# A nanobody against a Rhodococcus PE domain-containing protein

The target is a PE domain-containing protein from Rhodococcus, and the sequence used here may be just one domain of it. The site is a largely helical surface, formed mainly by two stretches that are far apart in sequence. The binder is a nanobody (VHH).

Target sequence: MSSPEQSIQLDDDVAGAAAGELLGVATRVVEMKKRFVEAAEAFEADARLDGDVMPASKATVDFFKKAASEAGSNLVDSSDKLEQIGNAINGRIAEGQFEQAQTVSEVGAVDSGGTPR

Starting nanobody: DVQLVESGGGVVQPGGSLRLSCVASGYTTGDYGVGWYRQAPGKEREKVAHISIAGRTTYADSAKGRFTISRDESKNTVYLQMNSLRPEDTAAYYCRAQSSYSPGFYWGQGTLVTVSS

In silico complex, binder last:
Amino acid sequence: MSSPEQSIQLDDDVAGAAAGELLGVATRVVEMKKRFVEAAEAFEADARLDGDVMPASKATVDFFKKAASEAGSNLVDSSDKLEQIGNAINGRIAEGQFEQAQTVSEVGAVDSGGTPR
Amino acid sequence: DVQLVESGGGVVQPGGSLRLSCVASGYTTGDYGVGWYRQAPGKEREKVAHISIAGRTTYADSAKGRFTISRDESKNTVYLQMNSLRPEDTAAYYCRAQSSYSPGFYWGQGTLVTVSS
Repeated sequence: MSSPEQSIQLDDDVAGAAAGELLGVATRVVEMKKRFVEAAEAFEADARLDGDVMPASKATVDFFKKAASEAGSNLVDSSDKLEQIGNAINGRIAEGQFEQAQTVSEVGAVDSGGTPR
Repeated sequence: DVQLVESGGGVVQPGGSLRLSCVASGYTTGDYGVGWYRQAPGKEREKVAHISIAGRTTYADSAKGRFTISRDESKNTVYLQMNSLRPEDTAAYYCRAQSSYSPGFYWGQGTLVTVSS
């Protein structure tokens, strides 16, 4: 039979690594958003002649800017969801010392987490 | 390890303003979601504001419209601008960062805010 104490310690290490991976992905998703915004700006810059967007390019420029804005919004939502999952995992790890860190995530208003020791 | 140091607390009259700072060392604040929490004497610690990895901000009902959380990645600093301060805002204020490198959360040491006439 496995020892409960060994299972608890291993679970914290595994859970911490999983939280770290999720937070790392959330950061990479933000980097992807930056690249989409930069691409739309570069496309608009290439479509300009003497400071004005060429008339033949205007509809395409407007389409890419709208697409980049919408994709950017979706990437922010995805990053926030990944962060929330990682945060929930970290909250469970902290549960033994701070009692109700998970409860704050569930209720959304009160955090019973402790001060740093 | 992430280390967080709060500053900017003090004594202010009702209706006044303070800006709290949370400086992270060794890492970029873009790798973390950061929250501000407060604990008044005899009360439970409560979340005040949060800024996600992607930069989305959220606020407790008690802070909405008066407090603004922001991040300056070039200075590795997260701010809490507190306007229209009231006596019930008197508390110790703490910042908390999520960690992608180790289990749990990192907390600052706290900075005291006193609002009194």

Numbering runs sequentially along each chain and follows no antibody scheme. Target residues are always marked as such, and all others belong to the nanobody. Each variant is built on, and compared with, the best design so far, which we call the parent. All structures and binding outcomes here are computed, and none has been measured.

## 1. S102->E

S102, in CDR3, only grazes target N90. Under this substitution, the interface is predicted to become neither stronger nor weaker. The glutamate finds no lasting partner, so the position probably contributes little with either side chain. The starting design remains the parent.

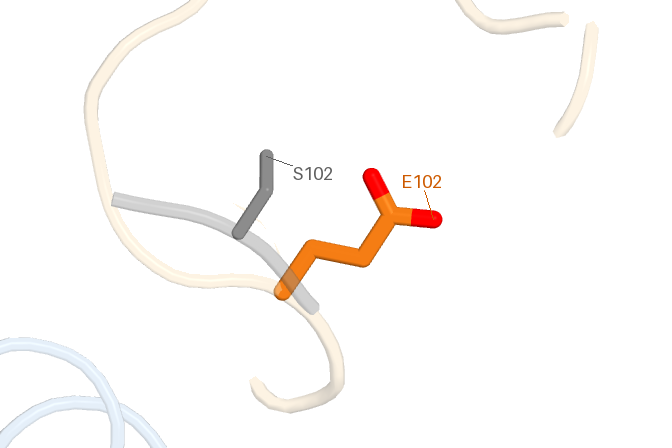
S102->E, with no target residue near enough to draw; in all close-ups the old side chain is gray, the new one orange and target residues blue. In every panel, a dashed line is a polar contact in that particular model; only those that persist from model to model count as bonds in the text.

## 2. S100->G

S100, also in CDR3, rests against target L23. Should it become glycine, predicted recognition continues essentially unaltered. The pose shifts, and the glycine just skims target G20, L23 and G24. The serine's packing seems dispensable here, and we keep the parent.

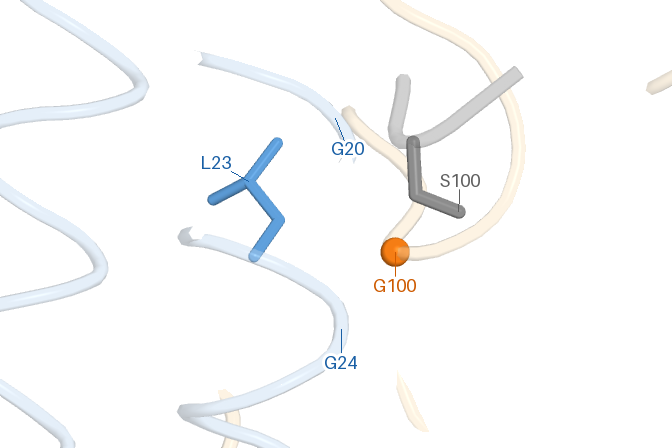
S100->G beside target G20, L23 and G24.

## 3. S52->T + Q98->E

S52 in CDR2 hydrogen-bonds to target D80, while Q98 in CDR3 lies against target N87. The pair improves predicted binding and becomes the new parent.

T52 keeps the hydrogen bond and also packs against target D80. E98 hydrogen-bonds to target N87 and packs against both it and target E83. The closer fit may outweigh the cost of placing two carboxylates side by side, but we cannot divide the credit between the substitutions.

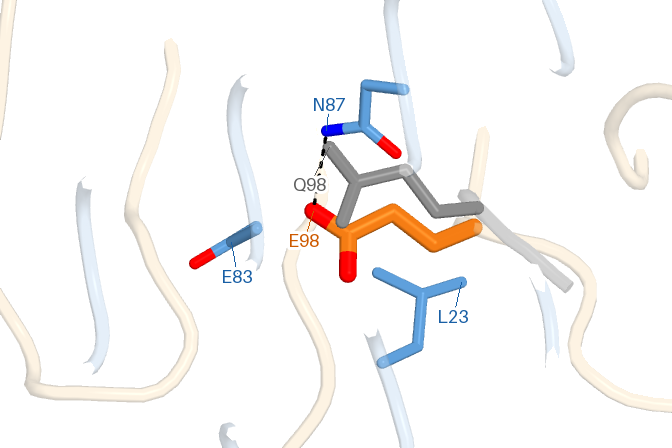
Q98->E beside target L23, E83 and N87.

## 4. G104->S + F105->V

In CDR3, the backbone of G104 hydrogen-bonds to target N90, and the F105 ring lies across target N87, N90 and G91. With both substituted, the interface is expected to become much weaker. No reliable pose emerges, so there are no new contacts to read. Valine may be too short to replace the ring, though the serine could also be responsible. The parent stays.

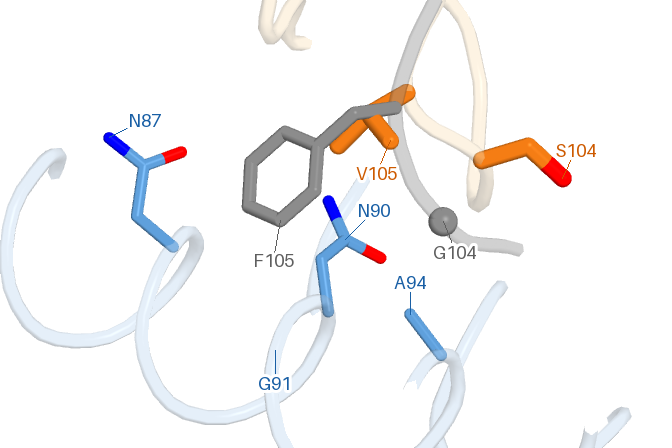
G104->S + F105->V laid onto the parent's pose, with target N87, N90, G91 and A94.

## 5. I53->R

I53 in CDR2 packs against target A26, T27 and E83, and its backbone hydrogen-bonds to target E83. Should arginine take its place, predicted recognition deteriorates, so we leave it behind.

Locally it looks attractive. R53 retains those contacts, reaches target L23, hydrogen-bonds to target T27 and forms a salt bridge with target E83. Framework E73 also pairs with target K34. However, G104 loses its bond to target N90, F105 comes off target N87, and E98 stops packing on target E83. Accommodating the long side chain probably loosens CDR3.

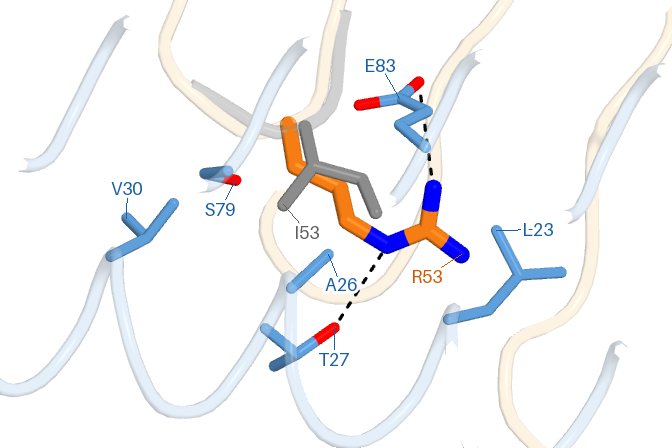
I53->R among target L23, A26, T27, V30, S79 and E83.

## 6. G104->L

Here G104, with its backbone bond to target N90, changes alone. Leucine sharply weakens predicted binding and leaves no trustworthy pose. This particular side chain may sit badly against the helix or disturb the loop, but there are no contacts to tell us. The glycine is retained.

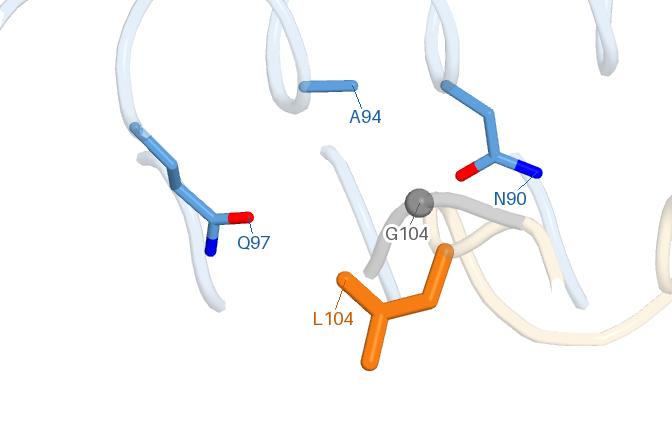
G104->L laid onto the parent's pose, near target N90, A94 and Q97.

## 7. D31->Y

D31 in CDR1 makes only glancing contact with target T27. With tyrosine here, the modelled interface becomes stronger, and this variant is the new parent. The ring packs against target V30, plausibly covering a nonpolar surface that a short, charged aspartate cannot use. Removing an acid near target E31 may also help.

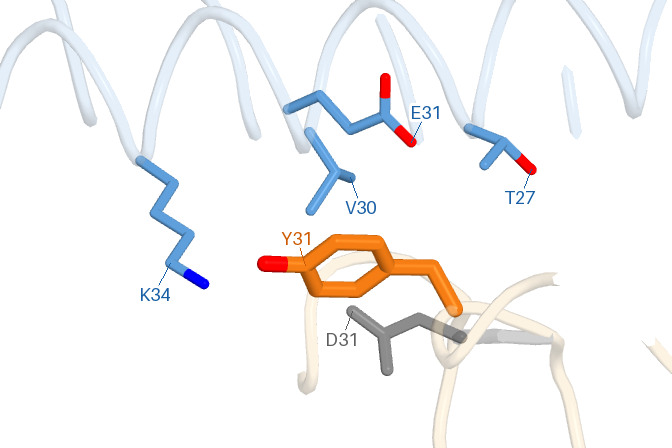
D31->Y beside target T27, V30, E31 and K34.

## 8. I53->V + R56->H

I53 now packs against target A26, V30 and E83, and its CDR2 neighbor R56 forms salt bridges with target D77 and D80. Should both substitutions be made, recognition is predicted to deteriorate badly.

V53 keeps the backbone bond to target E83 but trades target A26 for T27. H56 touches target V76 and hydrogen-bonds to target D80, yet the salt bridges are gone, as one expects of a shorter, mostly neutral side chain. That loss is a likely cause, although the valine may share the blame. Neither is kept.

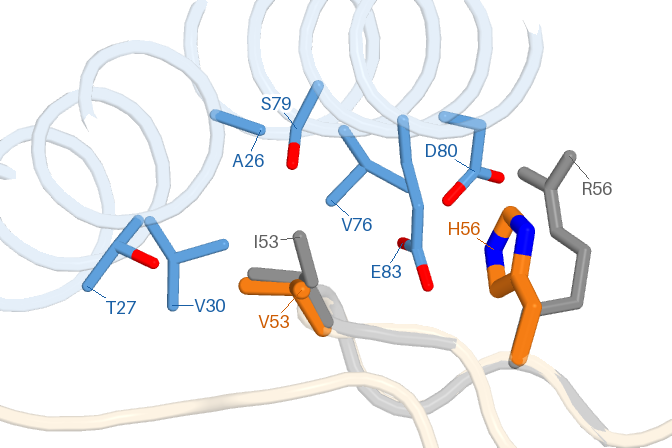
I53->V + R56->H with the parent laid onto the new pose, near target A26, T27, V30, V76, S79, D80 and E83.

## 9. A54->V

The methyl group of A54, in CDR2, sits against target V76. Valine greatly weakens predicted binding, and the parent stands.

V54 touches target V30 as well as V76, but the pose shifts. Y31 gains hydrogen bonds to target T27 and K34, and E73 pairs with target K34. Meanwhile T52 loses its packing on target D80, and F105 leaves target G91. The branched side chain probably needs more room than this spot offers.

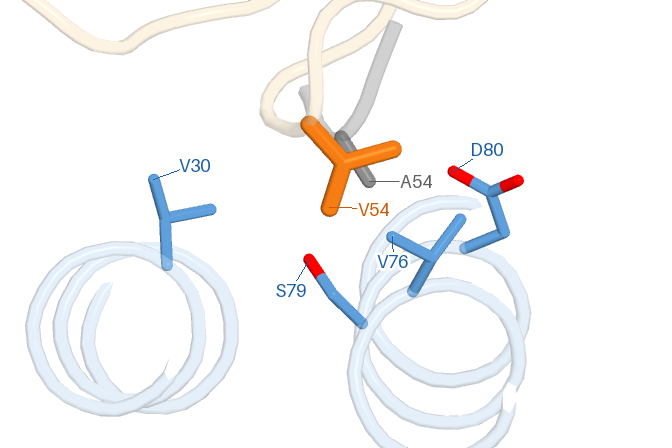
A54->V among target V30, V76, S79 and D80.

## 10. G104->Y

We return to G104 and its backbone bond to target N90. Under this substitution, the predicted interface is about as strong as before, so the parent is unchanged.

Y104 packs against target G16, N90 and I93, perhaps compensating for the missing backbone bond and for I53 slipping off target V30. Bulk alone therefore cannot explain the leucine result. A flat ring may find a fit that a branched chain cannot.

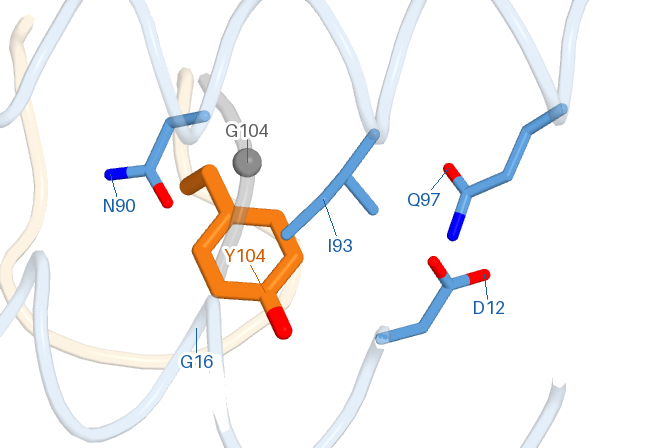
G104->Y near target D12, G16, N90, I93 and Q97.

## 11. R56->P

R56 pairs with target D77 and D80 and also packs against the latter. Should proline replace it, predicted recognition falls off steeply, with no dependable pose. Proline removes the positive charge and constrains the backbone, and either could matter. Together with variant 8, this suggests that the acidic patch needs its counter-charge. We keep the arginine.

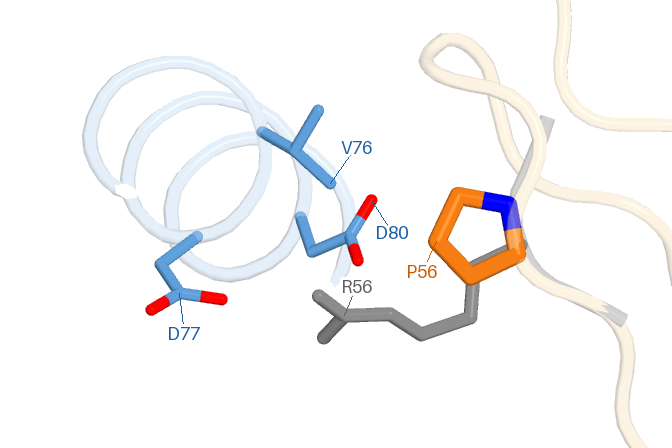
R56->P laid onto the parent's pose, opposite target V76, D77 and D80.

## 12. F105->Y

F105 covers target N87, N90 and G91. Adding a hydroxyl weakens predicted binding, so phenylalanine stays. Y105 still packs against target N90 and G91, but now meets target N87 through a hydrogen bond to its backbone. That bond may not repay the lost packing and the cost of taking the hydroxyl out of water.

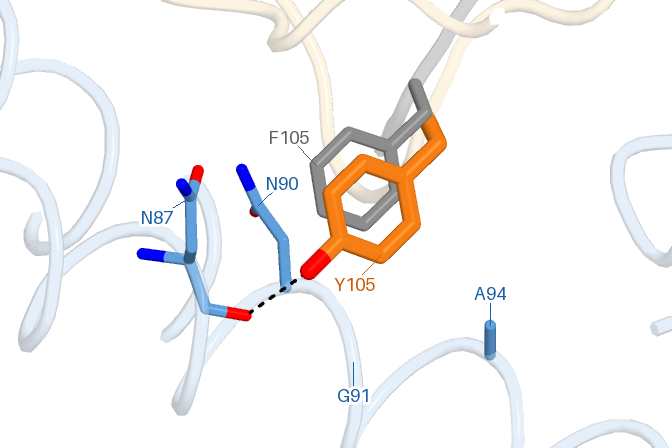
F105->Y beside target N87, N90, G91 and A94.

## 13. Y31->L

Y31 lies against target V30. With leucine, the computed interface becomes neither stronger nor weaker. The pose shifts and the V30 contact on the target goes, but the L31 backbone hydrogen-bonds to target T27 and E73 pairs with target K34. These gains may offset the loss. The parent keeps its tyrosine.

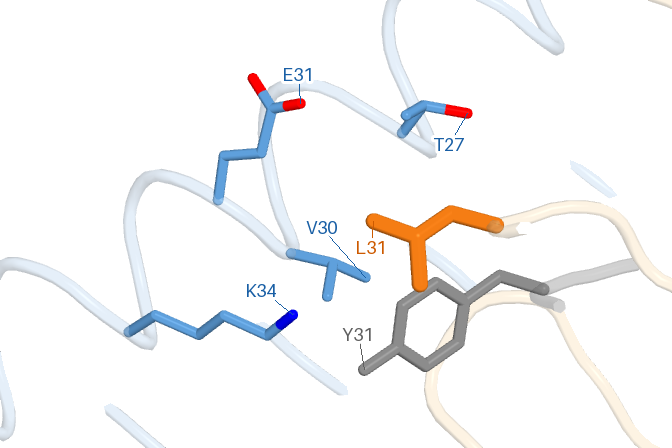
Y31->L beside target T27, V30, E31 and K34.

## 14. E98->R + S100->F

E98 hydrogen-bonds to target N87 and sits close to target E83, while S100 rests on target L23. Should both be replaced, recognition is expected to deteriorate severely, and the variant is dropped.

Arginine might seem the natural partner for target E83, yet no credible pose forms. Two larger side chains may overcrowd CDR3 against the helices, though we cannot single out either one.

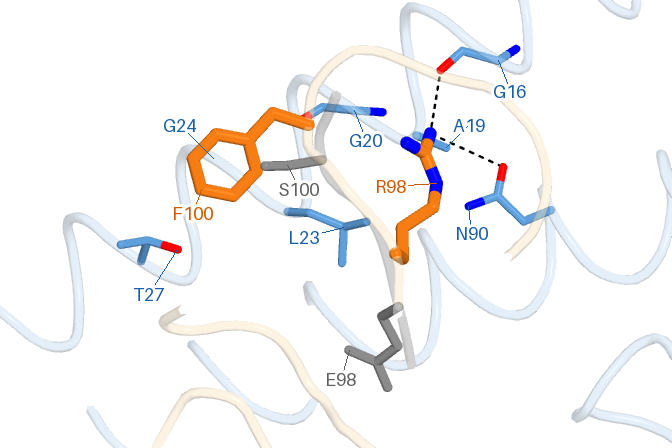
E98->R + S100->F with target G16, A19, G20, L23, G24, T27 and N90.

## 15. F105->L

The F105 ring on target N87, N90 and G91 now gives way to an aliphatic chain. This weakens predicted binding and is not carried forward.

L105 holds no stable contact, and the pose shifts. The G33 backbone gains a bond to target E83 and E98 moves away from that acid, but Y31 and I53 both leave target V30. Hydrophobicity alone seems insufficient, and the flat ring probably helps seat the whole nanobody.

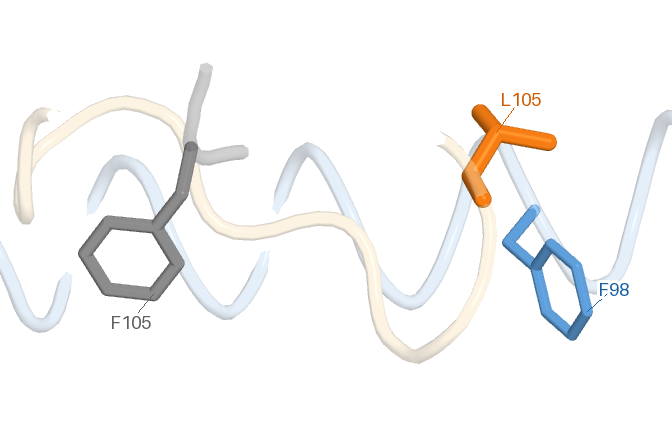
F105->L with the parent laid onto the new pose, near target F98.

## 16. S99->R

S99 in CDR3 only brushes target L23. Under this substitution, the interface is predicted to become stronger, giving us a new parent.

The arginine itself hardly reaches target G20 and L23, so its own contacts do not explain the gain. Elsewhere, Y101 forms a backbone-to-backbone hydrogen bond with target G20, E98 packs against target L23, and the Y31 backbone bonds to target T27, although R56 loses its packing on target D80. The effect may be indirect, through the shape of CDR3 or attraction to an acidic target.

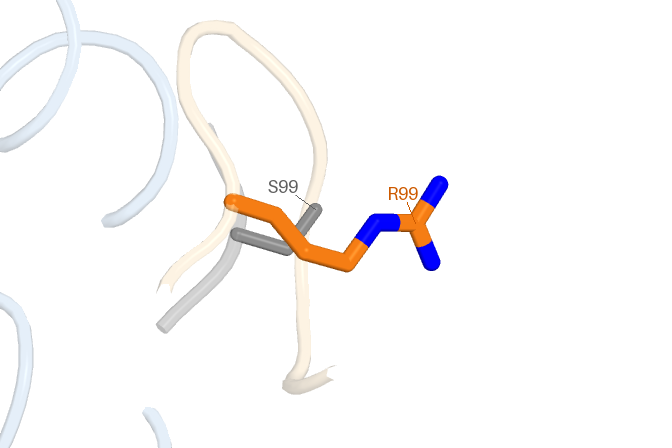
S99->R, with no target residue close enough to draw.

## 17. Y101->K

Besides its backbone bond to target G20, Y101 packs against target E21 and G24 and hydrogen-bonds to the backbone of the latter. Should it become lysine, predicted recognition deteriorates, and the parent holds.

K101 finds no steady partner, even with target E21 nearby. S100 loses the hydrogen bond it makes to target T27 in this parent, while R56 regains its packing on target D80. Glycine leaves a flat patch on a helix, which probably suits a ring better than a flexible chain.

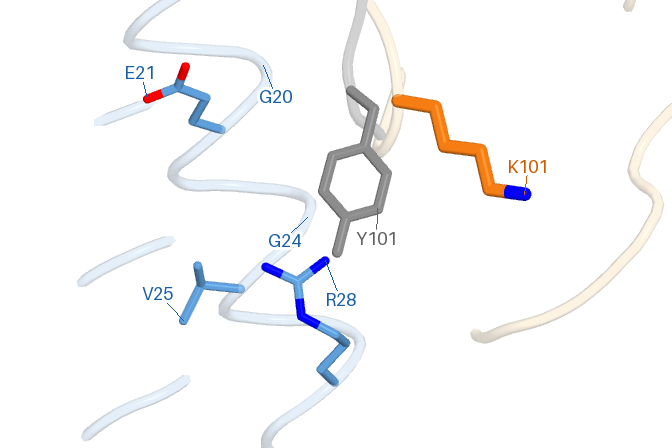
Y101->K near target G20, E21, G24, V25 and R28.

## 18. S100->A + Y101->E

S100 hydrogen-bonds to target T27, and Y101 lies along target G20, E21 and G24. Substituting both weakens predicted binding, so neither change is kept.

A100 scarcely meets target G20, and E101 has no persistent contact. Y31 leaves target V30 and T52 leaves target E83, while R56 and P103 gain packing on target D80 and I93, respectively. Losing the ring would explain both this result and the lysine one, but the serine hydroxyl may count too.

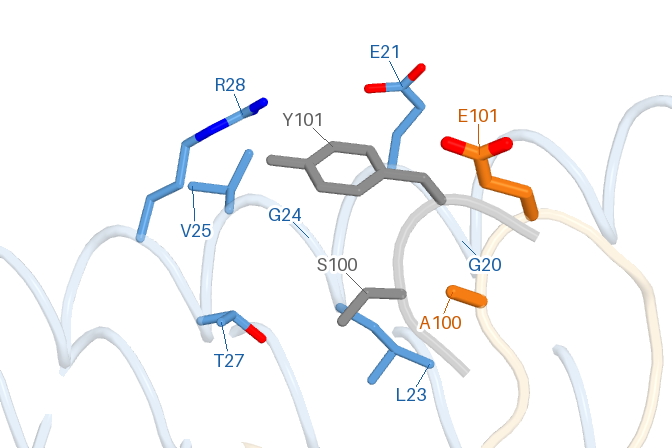
S100->A + Y101->E near target G20, E21, L23, G24, V25, T27 and R28.

## 19. Y31->N

In this parent, Y31 packs against target T27, V30 and E31, and hydrogen-bonds to target K34 and, through its backbone, target T27. With asparagine, the predicted interface becomes far weaker, and we keep the tyrosine.

N31 retains only the contacts with target T27. I53 also leaves target V30, and S100 loses its bond to target T27. Since aspartate also trailed tyrosine while leucine matched it in an earlier parent, the position seems to prefer a sizeable, largely nonpolar side chain.

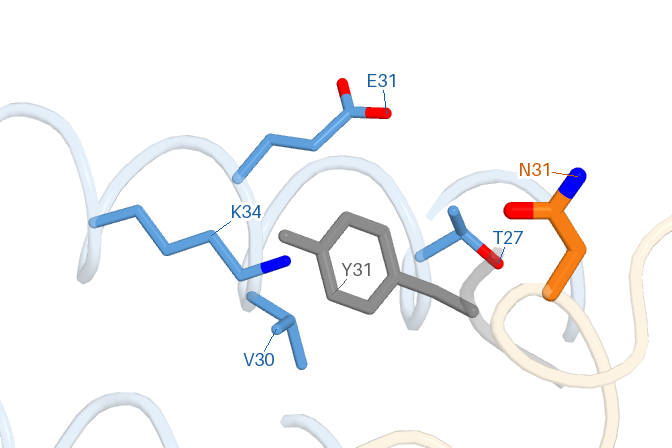
Y31->N beside target T27, V30, E31 and K34.

## The resulting design

The best design is variant 16, which carries D31->Y + S52->T + Q98->E + S99->R. It is predicted to bind far better than the starting nanobody, although the modelled interface is only moderately certain.

Final nanobody: DVQLVESGGGVVQPGGSLRLSCVASGYTTGYYGVGWYRQAPGKEREKVAHITIAGRTTYADSAKGRFTISRDESKNTVYLQMNSLRPEDTAAYYCRAERSYSPGFYWGQGTLVTVSS

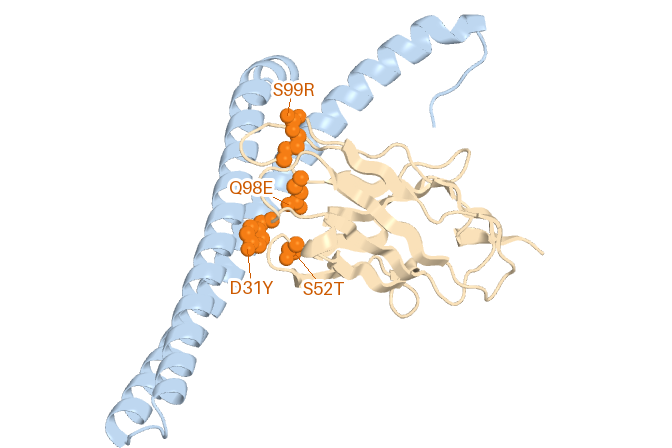
The whole final complex, with the target pale blue, the nanobody pale orange and the side chains that differ from the start as orange spheres.

## What this target wants

The predictions favor rings laid against the helices: Y101 over target E21 and G24, and F105 at target N87 and N90. Position 31, beside target V30, does best with tyrosine and tolerates leucine.

In CDR2, they favor R56 opposite target D77 and D80, a small A54 against target V76, and I53 packing on target A26, V30 and E83. T52 at target D80 and E98 at target N87 are favored as a pair, and R99 appears to help indirectly. Position 104 accepts glycine or tyrosine, and position 102 seems indifferent between serine and glutamate.

They argue against short polar residues at 31, arginine at 53, valine at 54, losing the arginine at 56, charged replacements at 101, leucine at 104, tyrosine or leucine at 105, and enlarging 98 and 100 together. Above all, they favor keeping the three loops seated at once, since a new local contact can come at the expense of the fit elsewhere.